# Editing a nanobody against a response regulator receiver protein

The target is a response regulator receiver protein from the TACK group of archaea, and the binder is a 115-residue nanobody (VHH).

Target sequence: MRTTLAVILVVDDNTDLLGLNTFMLKNLDYDVITATNGEEAVAAYKTARPDIVIMDIKMPKMDGFDAFFKIKKMNQSAKIILISAYAIDEKKLLNAQSMGLLNVINKPYEFDDIEKLIKEHVGD

Starting binder: EVQLVESGGGLVQAGESLRLSCAASGSLEIYSLYGWYRQPPGKQREGVAAITRSGSAAYAESVKGRFAISKANAKNTVYLQMNSLRPEDTAVYYCKVEDRSGDYWGQGTQVTVSS

Predicted complex (target, then binder):
């Protein structure tokens, strides 16, 4: 039984979608931290140490793979799920999987897909 | 500074419908998320529905299938269609819009559903 709310870091440069996912996660009684690019995500992880990260791969400046690897260097046990568009760099994916990437969600996705993965890896 | 004014609340019987309107004092197109929240008597405010600029919507589980959020940019208005109302839907309903600068709230409209 958890005595405090789980903290979810949601990373997406699409601020509309970021807002909608935040709305849904808060209604499920999670604490939500947001970032709009990979650099912000790495900084937020360092400061807040969220219980799980849900992160889009394609973002300006630092993409989600780069951020994934930086976060894993900080905490090898970091729980990270990536969100992928149609095409994905298979070499980077294999490297991330070897470092403990939890899952990849392909666009288009339903919020239920995110909820299920959070419950599976963070607990209820 | 945008001003939001909710209307359309009132007293209705269980099973009836209401349509809430949230009129904005300026263009709605500049915000990233548009939402309805409610505060039931003696409870914390909770999210009801949200819609993005592009029209994607999400709903609290308790209202899914009964409520529909929409917006009309030409009228600078956000709507909440509430069908099959239940006594537990009784609350003050608030409109909210957001952008990178923050959240902007209306003053609320009372909805009371009697059995």
């Amino acid at each position: 039984m958890r005595t405090t709310l789980a903290v979810i870091l949601v990373v997406d440069d699409n601020t509309d979608l970021l807002g909608l996912n935040t709305f849904m996660l808060k209604n499920l009684d999670y604490d939500v931290i947001t970032a709009t690019n990979g650099e912000e995500a790495v900084a937020a992880y360092k400061t807040a140490r969220p219980d799980i990260v849900i992160m889009d791969i394609k973002m300006p400046k630092m993409d989600g793979f780069d951020a994934f690897f930086k976060i894993k260097k900080m905490n090898q046990s970091a729980k990270i799920i990536l969100i992928s568009a149609y095409a994905i760099d298979e070499k980077k994916l294999l490297n991330a999987q070897s470092m403990g990437l939890l899952n990849v969600i392909n666009k288009p996705y339903e919020f239920d897909d995110i909820e299920k993965l959070i419950k599976e890896h963070v607990g209820d | 500074e945008v001003q939001l004014v909710e209307s359309g609340g009132g007293l209705v019987q269980a099973g009836e419908s209401l349509r809430l309107s949230c009129a904005a004092s300026g263009s709605l197109e500049i915000y990233s998320l548009y939402g309805w929240y409610r505060q039931p008597p003696g409870k914390q405010r909770e999210g009801v529905a949200a819609i993005t600029r592009s029209g994607s919507a999400a709903y609290a589980e308790s209202v899914k299938g009964r409520f529909a959020i929409s917006k009309a940019n030409a009228k600078n208005t956000v709507y909440l269609q509430m069908n099959s109302l239940r006594p537990e839907d009784t609350a003050v309903y608030y409109c909210k819009v957001e952008d990178r600068s923050g959240d902007y709230w209306g003053q609320g409209t009372q909805v009371t559903v009697s059995s």

Residues are numbered sequentially along each chain, without an antibody numbering scheme. All structures and binding outcomes here are computed, and none has been checked by experiment.

The site is mainly a helical face of the target, running from the acidic Asp16 past Gly19 and the hydrophobic Leu20, Phe23 and Met24 to Asn27. In the starting model, the binder's Leu33 in CDR1 lies over Gly19. From CDR2, Thr52 meets Asp16 and Leu20, Ala50 meets Phe23, and Ala58 rests against Leu20 and Met24. The framework adds Tyr37 against Phe23 and a hydrogen bond from the Gly47 backbone to Asn27.

Each design is compared with the parent sequence, meaning the best one so far.

## S32H + R53L + S56T

Provided S32H + R53L + S56T is present, the binder's predicted hold on the target stays about the same. Binder residues 32 in CDR1 and 53 in CDR2 lose their faint contacts with the target's Asp16, while Thr56 settles more fully against Leu20 than serine does. These changes may be minor or may cancel. The parent sequence stays.

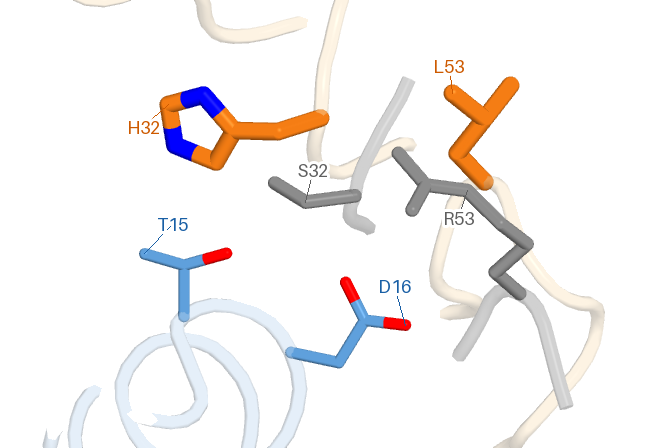
S32H and R53L near the target's Thr15 and Asp16, with old side chains in gray, new ones in orange and target residues in blue. The close-ups each come from a single predicted structure, whose polar contacts are dashed; the text follows the consensus of the predictions, so the two can differ.

## S32T

With S32T in place, the binder is predicted to match the parent sequence. Threonine grazes the target's Asp16 just as serine does, so the extra methyl group seems to find nothing useful to do. The edit is not kept.

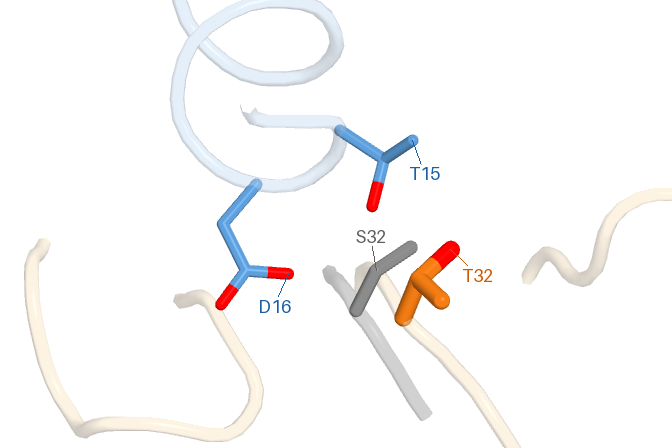
S32T beside the target's Thr15 and Asp16.

## R53Y + A57F + A58M

Set against the parent sequence, the R53Y + A57F + A58M variant is predicted to bind more weakly. In CDR2, Tyr53 and Phe57 only skim the target's Asp16 and Leu20, like their predecessors, and Met58 keeps alanine's partners, Leu20 and Met24. Crowding at the already engaged position 58 is plausible, but no edit is isolated. All are dropped.

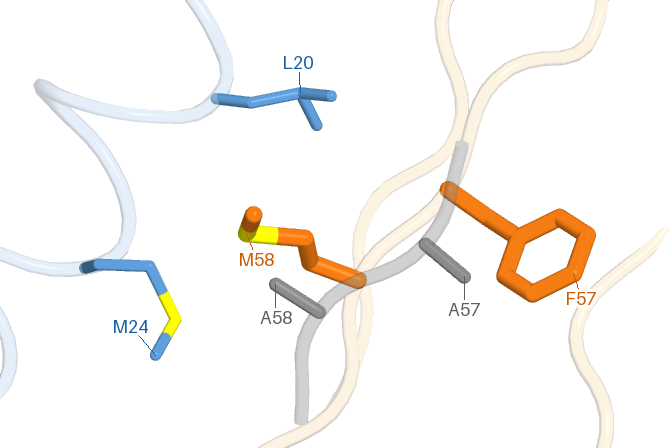
A58M and A57F with the target's Leu20 and Met24.

## S32N + Y59W

Given S32N + Y59W, the modelled grip is essentially unchanged. The binder's Asn32 trades a slight contact with Asp16 for a hydrogen bond to the target's Thr15. Trp59 in CDR2 brushes Phe23 as well as Met24, and the binder's Ala58 now reaches Phe23. The new contacts bring no net gain, perhaps because an exposed hydrogen bond merely replaces one to water. The parent sequence stays.

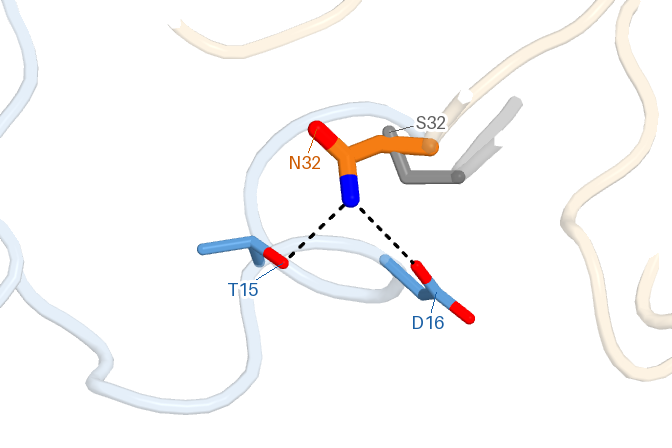
S32N with the target's Thr15 and Asp16.

## A50T

With A50T, the binder is expected to underperform the parent sequence. Residue 50 in CDR2 sits against the target's Phe23 either way. Threonine puts a branched side chain and a hydroxyl where only a methyl faced the ring, and I infer that the space suits something small and nonpolar. Ala50 stays.

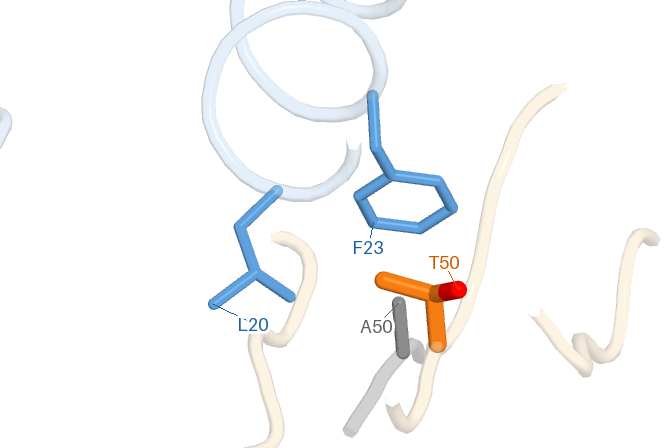
A50T with the target's Leu20 and Phe23.

## L33S + A58Y

The L33S + A58Y variant is predicted to bind far more weakly than the parent sequence. It has no reliable docked arrangement, so its contacts cannot be read. Serine removes the hydrophobic cover that the binder's Leu33 gives the target's Gly19, while tyrosine brings a large ring to where Ala58 meets Leu20 and Met24. Either could be responsible, and neither is kept.

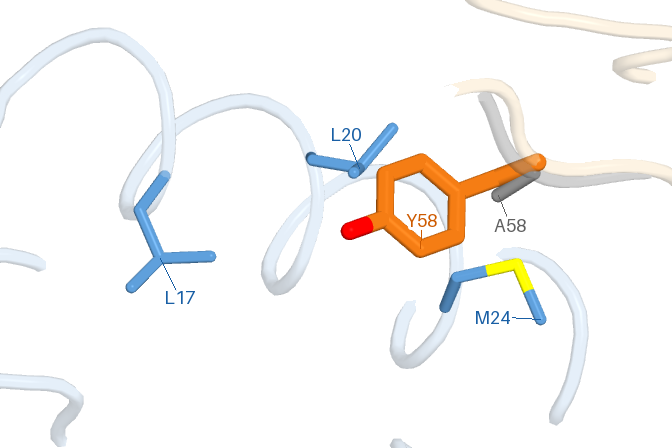
A58Y, with the variant laid onto the earlier design's pose, beside the target's Leu17, Leu20 and Met24.

## G55D + S56G

Provided G55D + S56G is present, the binder's hold is predicted to tighten. The contacts do not explain this: residue 55 makes no lasting contact before or after, and residue 56 still only grazes the target's Leu20. Glycine allows backbone angles that other residues disfavor, so moving it along may ease the CDR2 turn. This design becomes the parent sequence.

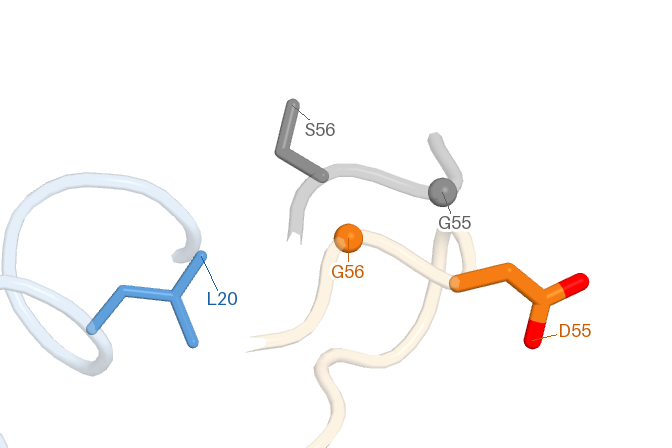
S56G and G55D near the target's Leu20.

## S32R + A50I

With S32R + A50I in place, predicted binding falls far below that of the parent sequence. The model cannot place this variant with confidence. The binder's Ser32 had only a marginal contact with Asp16, whereas Ala50 lay directly against the target's Phe23. Given the A50T result, I suspect the bulky isoleucine, though arginine may contribute. Both are discarded.

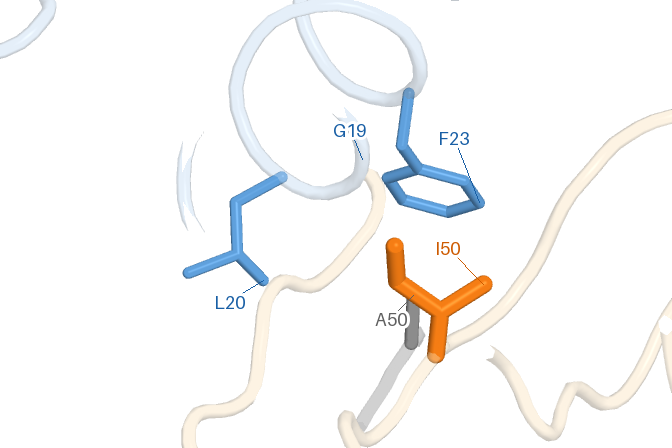
A50I with the target's Gly19, Leu20 and Phe23.

## L33F + Y59K

Compared with the parent sequence, the L33F + Y59K variant binds more weakly in the prediction. The binder's Phe33 extends beyond Gly19 to the target's Leu20 and Phe23, while Lys59 skims Met24 as tyrosine did. Touching more of the target need not mean fitting it better. The ring may crowd the helix, or the new charge may sit poorly near methionine. Neither edit is kept.

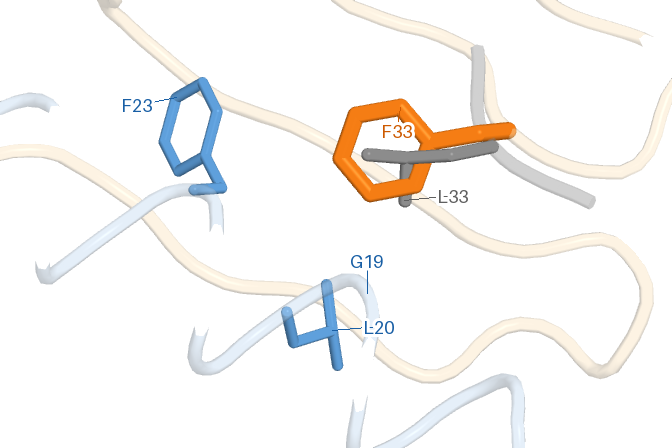
L33F with the target's Gly19, Leu20 and Phe23.

## A50M + R53P + G56I

Given A50M + R53P + G56I, the predicted hold loosens greatly. No dependable pose emerges. All these edits fall in CDR2: methionine adds length facing the target's Phe23, proline constrains the backbone near Asp16, and isoleucine replaces the flexible glycine near Leu20. The result fits a shortage of room at position 50 without proving it. The parent sequence stays.

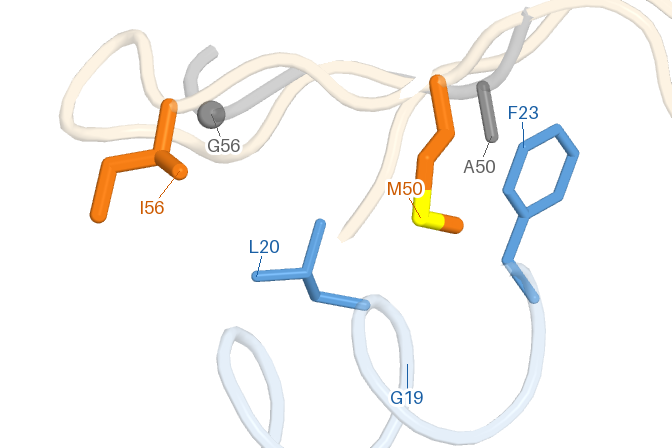
A50M and G56I with the target's Gly19, Leu20 and Phe23.

## T52A

With T52A in place, the binder is predicted to outbind the parent sequence. Ala52 in CDR2 keeps threonine's contacts with the target's Asp16 and Leu20, and the binder's Leu33 now reaches Leu20 too. Trimming the side chain probably lets the surfaces nest more closely. Since the edit stands alone, it earns the credit, and it is carried forward.

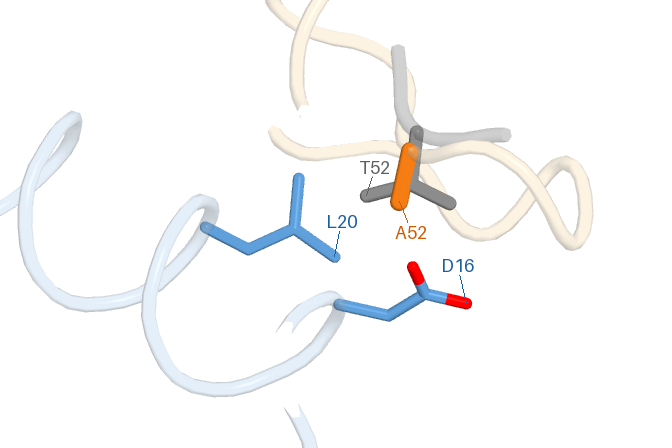
T52A with the target's Asp16 and Leu20.

## D55G + G102Y

The D55G + G102Y variant and the parent sequence are predicted to bind about equally. Neither position 55 in CDR2 nor 102 in CDR3 engages the target, before or after. Giving up Asp55 at no evident cost hints that S56G mattered more in the earlier pair, although G102Y clouds the comparison. The parent sequence keeps Asp55.

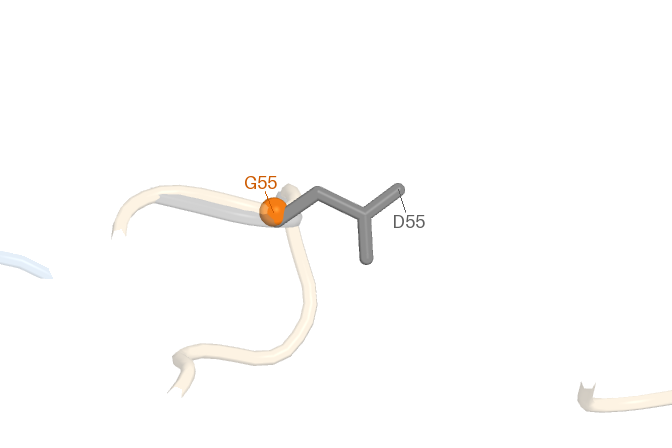
D55G, with no target residue close enough to be drawn.

## A57T

Provided A57T is present, the modelled hold stays where it is. Both side chains at this CDR2 position only brush the target's Leu20. The substitution that hurts the prediction at position 50 is tolerated here, presumably because there is more room. It is not adopted.

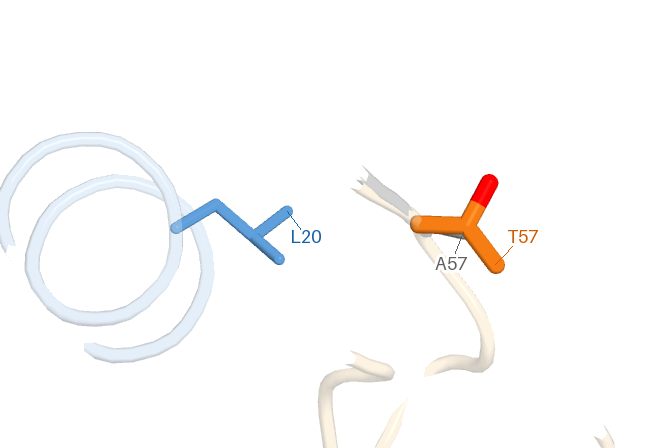
A57T near the target's Leu20.

## S32E + R53K + S54G

With S32E + R53K + S54G, the binder is expected to outbind the parent sequence. Glu32 loses serine's faint contact with the target's Asp16, and Lys53 grazes that residue as arginine did. At position 54 in CDR2, glycine gives up the serine side chain's hydrogen bond to Asp16 but keeps the backbone one. The contacts show no reason for a gain, though a more relaxed loop is possible. All the edits enter the parent sequence together.

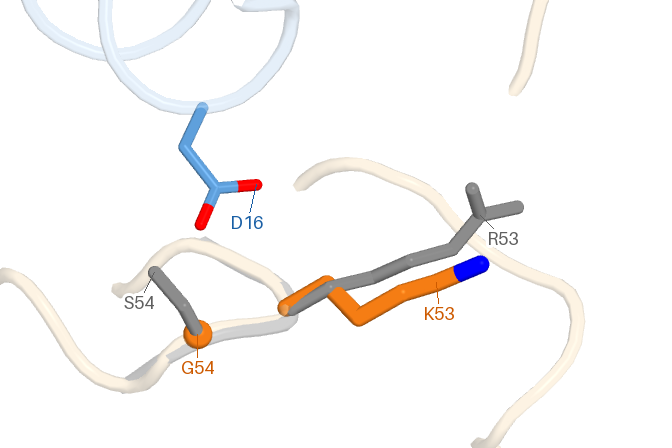
S54G and R53K with the target's Asp16.

## K53T + G56F + Y59F

Against the parent sequence, the K53T + G56F + Y59F variant is predicted to bind far more weakly. Yet the binder's Thr53 gains a hydrogen bond to the target's Asp16, and Phe56 and Phe59 retain the light contacts with Leu20 and Met24. The cause may be loop strain from bulk at position 56, or the loss of a positive charge near Asp16, but the contacts cannot say. None is kept.

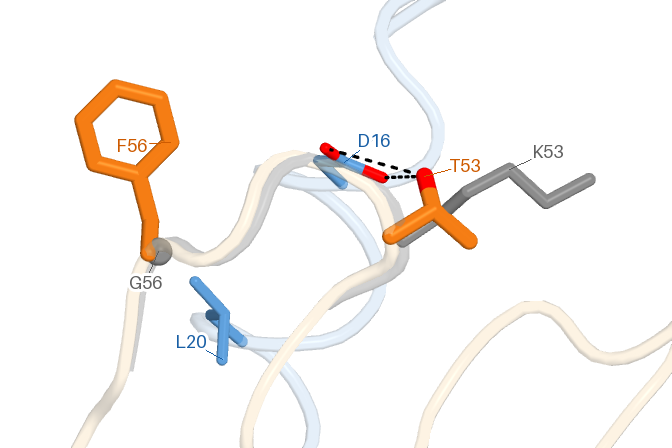
K53T and G56F with the target's Asp16 and Leu20.

## I30A

Given I30A, the predicted hold is unchanged. This CDR1 position has no sustained contact with the target as either isoleucine or alanine, so shortening it appears to take nothing from the interface. The parent sequence keeps Ile30.

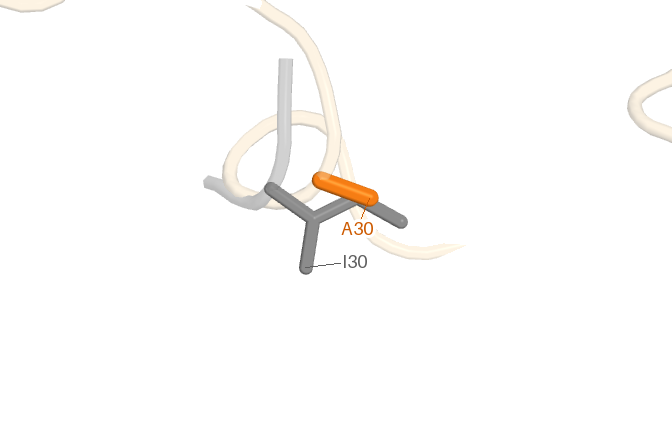
I30A, with no target residue near enough to be shown.

## A57T in the current parent sequence

With A57T in place, the binder again matches the parent sequence in the prediction. Thr57 skims the target's Leu20 as alanine does, and the nearby changes at binder positions 53 and 54 seem to give it no new role. Ala57 stays.

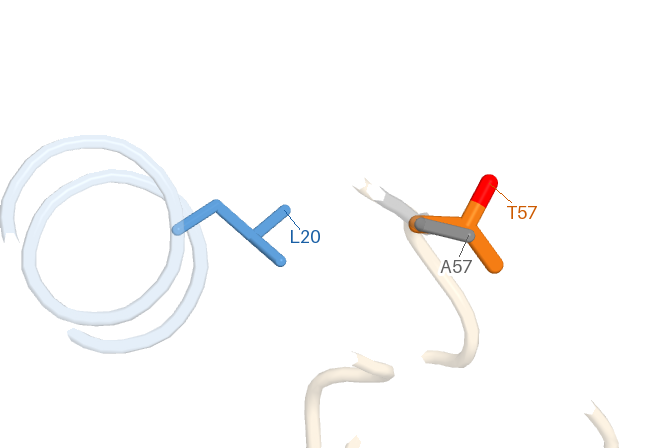
A57T beside the target's Leu20.

## E32D + D99N + S101L

The E32D + D99N + S101L variant is predicted to bind about as well as the parent sequence. The edits shorten an acid in CDR1 and, in CDR3, remove a charge and add a hydrophobic side chain. None of these positions holds a contact with the target before or after, which probably explains the indifference. They are not adopted.

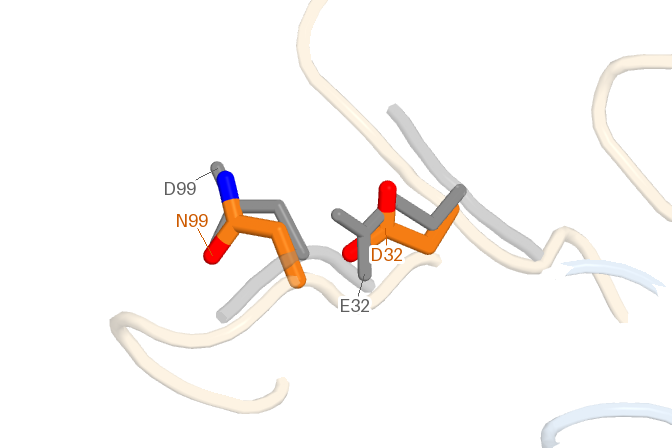
E32D and D99N, with no target residue close enough to be drawn.

## The resulting design

The best design overall carries S32E + T52A + R53K + S54G + G55D + S56G. It is predicted to bind far better than the starting nanobody, and its interface is modelled with confidence.

Final binder: EVQLVESGGGLVQAGESLRLSCAASGSLEIYELYGWYRQPPGKQREGVAAIAKGDGAAYAESVKGRFAISKANAKNTVYLQMNSLRPEDTAVYYCKVEDRSGDYWGQGTQVTVSS

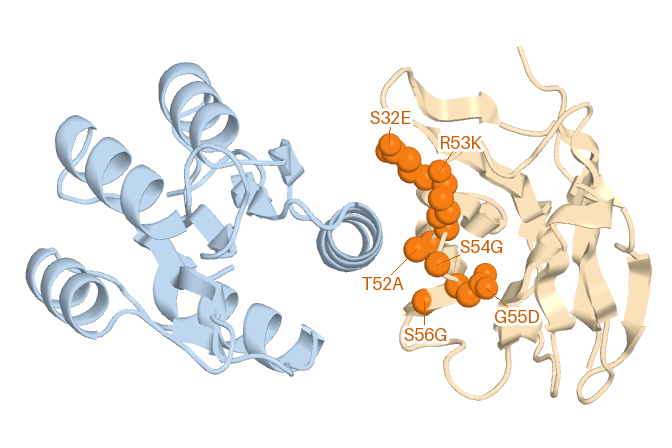
The whole final complex, with the target in pale blue, the binder in pale orange and side chains that differ from the start as orange spheres.

## What this target wants from a binder

The predictions favor small side chains set close against the target's helix. On the binder, that means Ala50 against Phe23, Ala52 against Asp16 and Leu20, and Ala58 against Leu20 and Met24. Single edits support alanine over threonine at 50 and 52, while the case at 58 rests on combined edits. Leu33 provides medium-sized hydrophobic cover for Gly19 and Leu20, and the designs with serine or phenylalanine there fare worse, though each has another edit.

The polar anchors come from the binder's backbone, with Gly47 bonding to Asn27 and Gly54 to Asp16. Framework Tyr37 supplies an aromatic partner for Phe23. Neither Tyr37 nor Gly47 is varied, so their importance is inferred from the model alone. The favored CDR2 turn has glycine at 54 and 56, although neither is tested by itself.

The predictions argue against enlarging position 50 and, less directly, against bulk at 56 and 58. They are largely indifferent to the changes tried at 30 and in CDR3, to threonine at 57 and to several polar residues at 32. An extra hydrogen bond or a wider contact does not by itself improve predicted binding; what the predictions seem to reward is a close, uncrowded fit around the target's Leu20 and Phe23.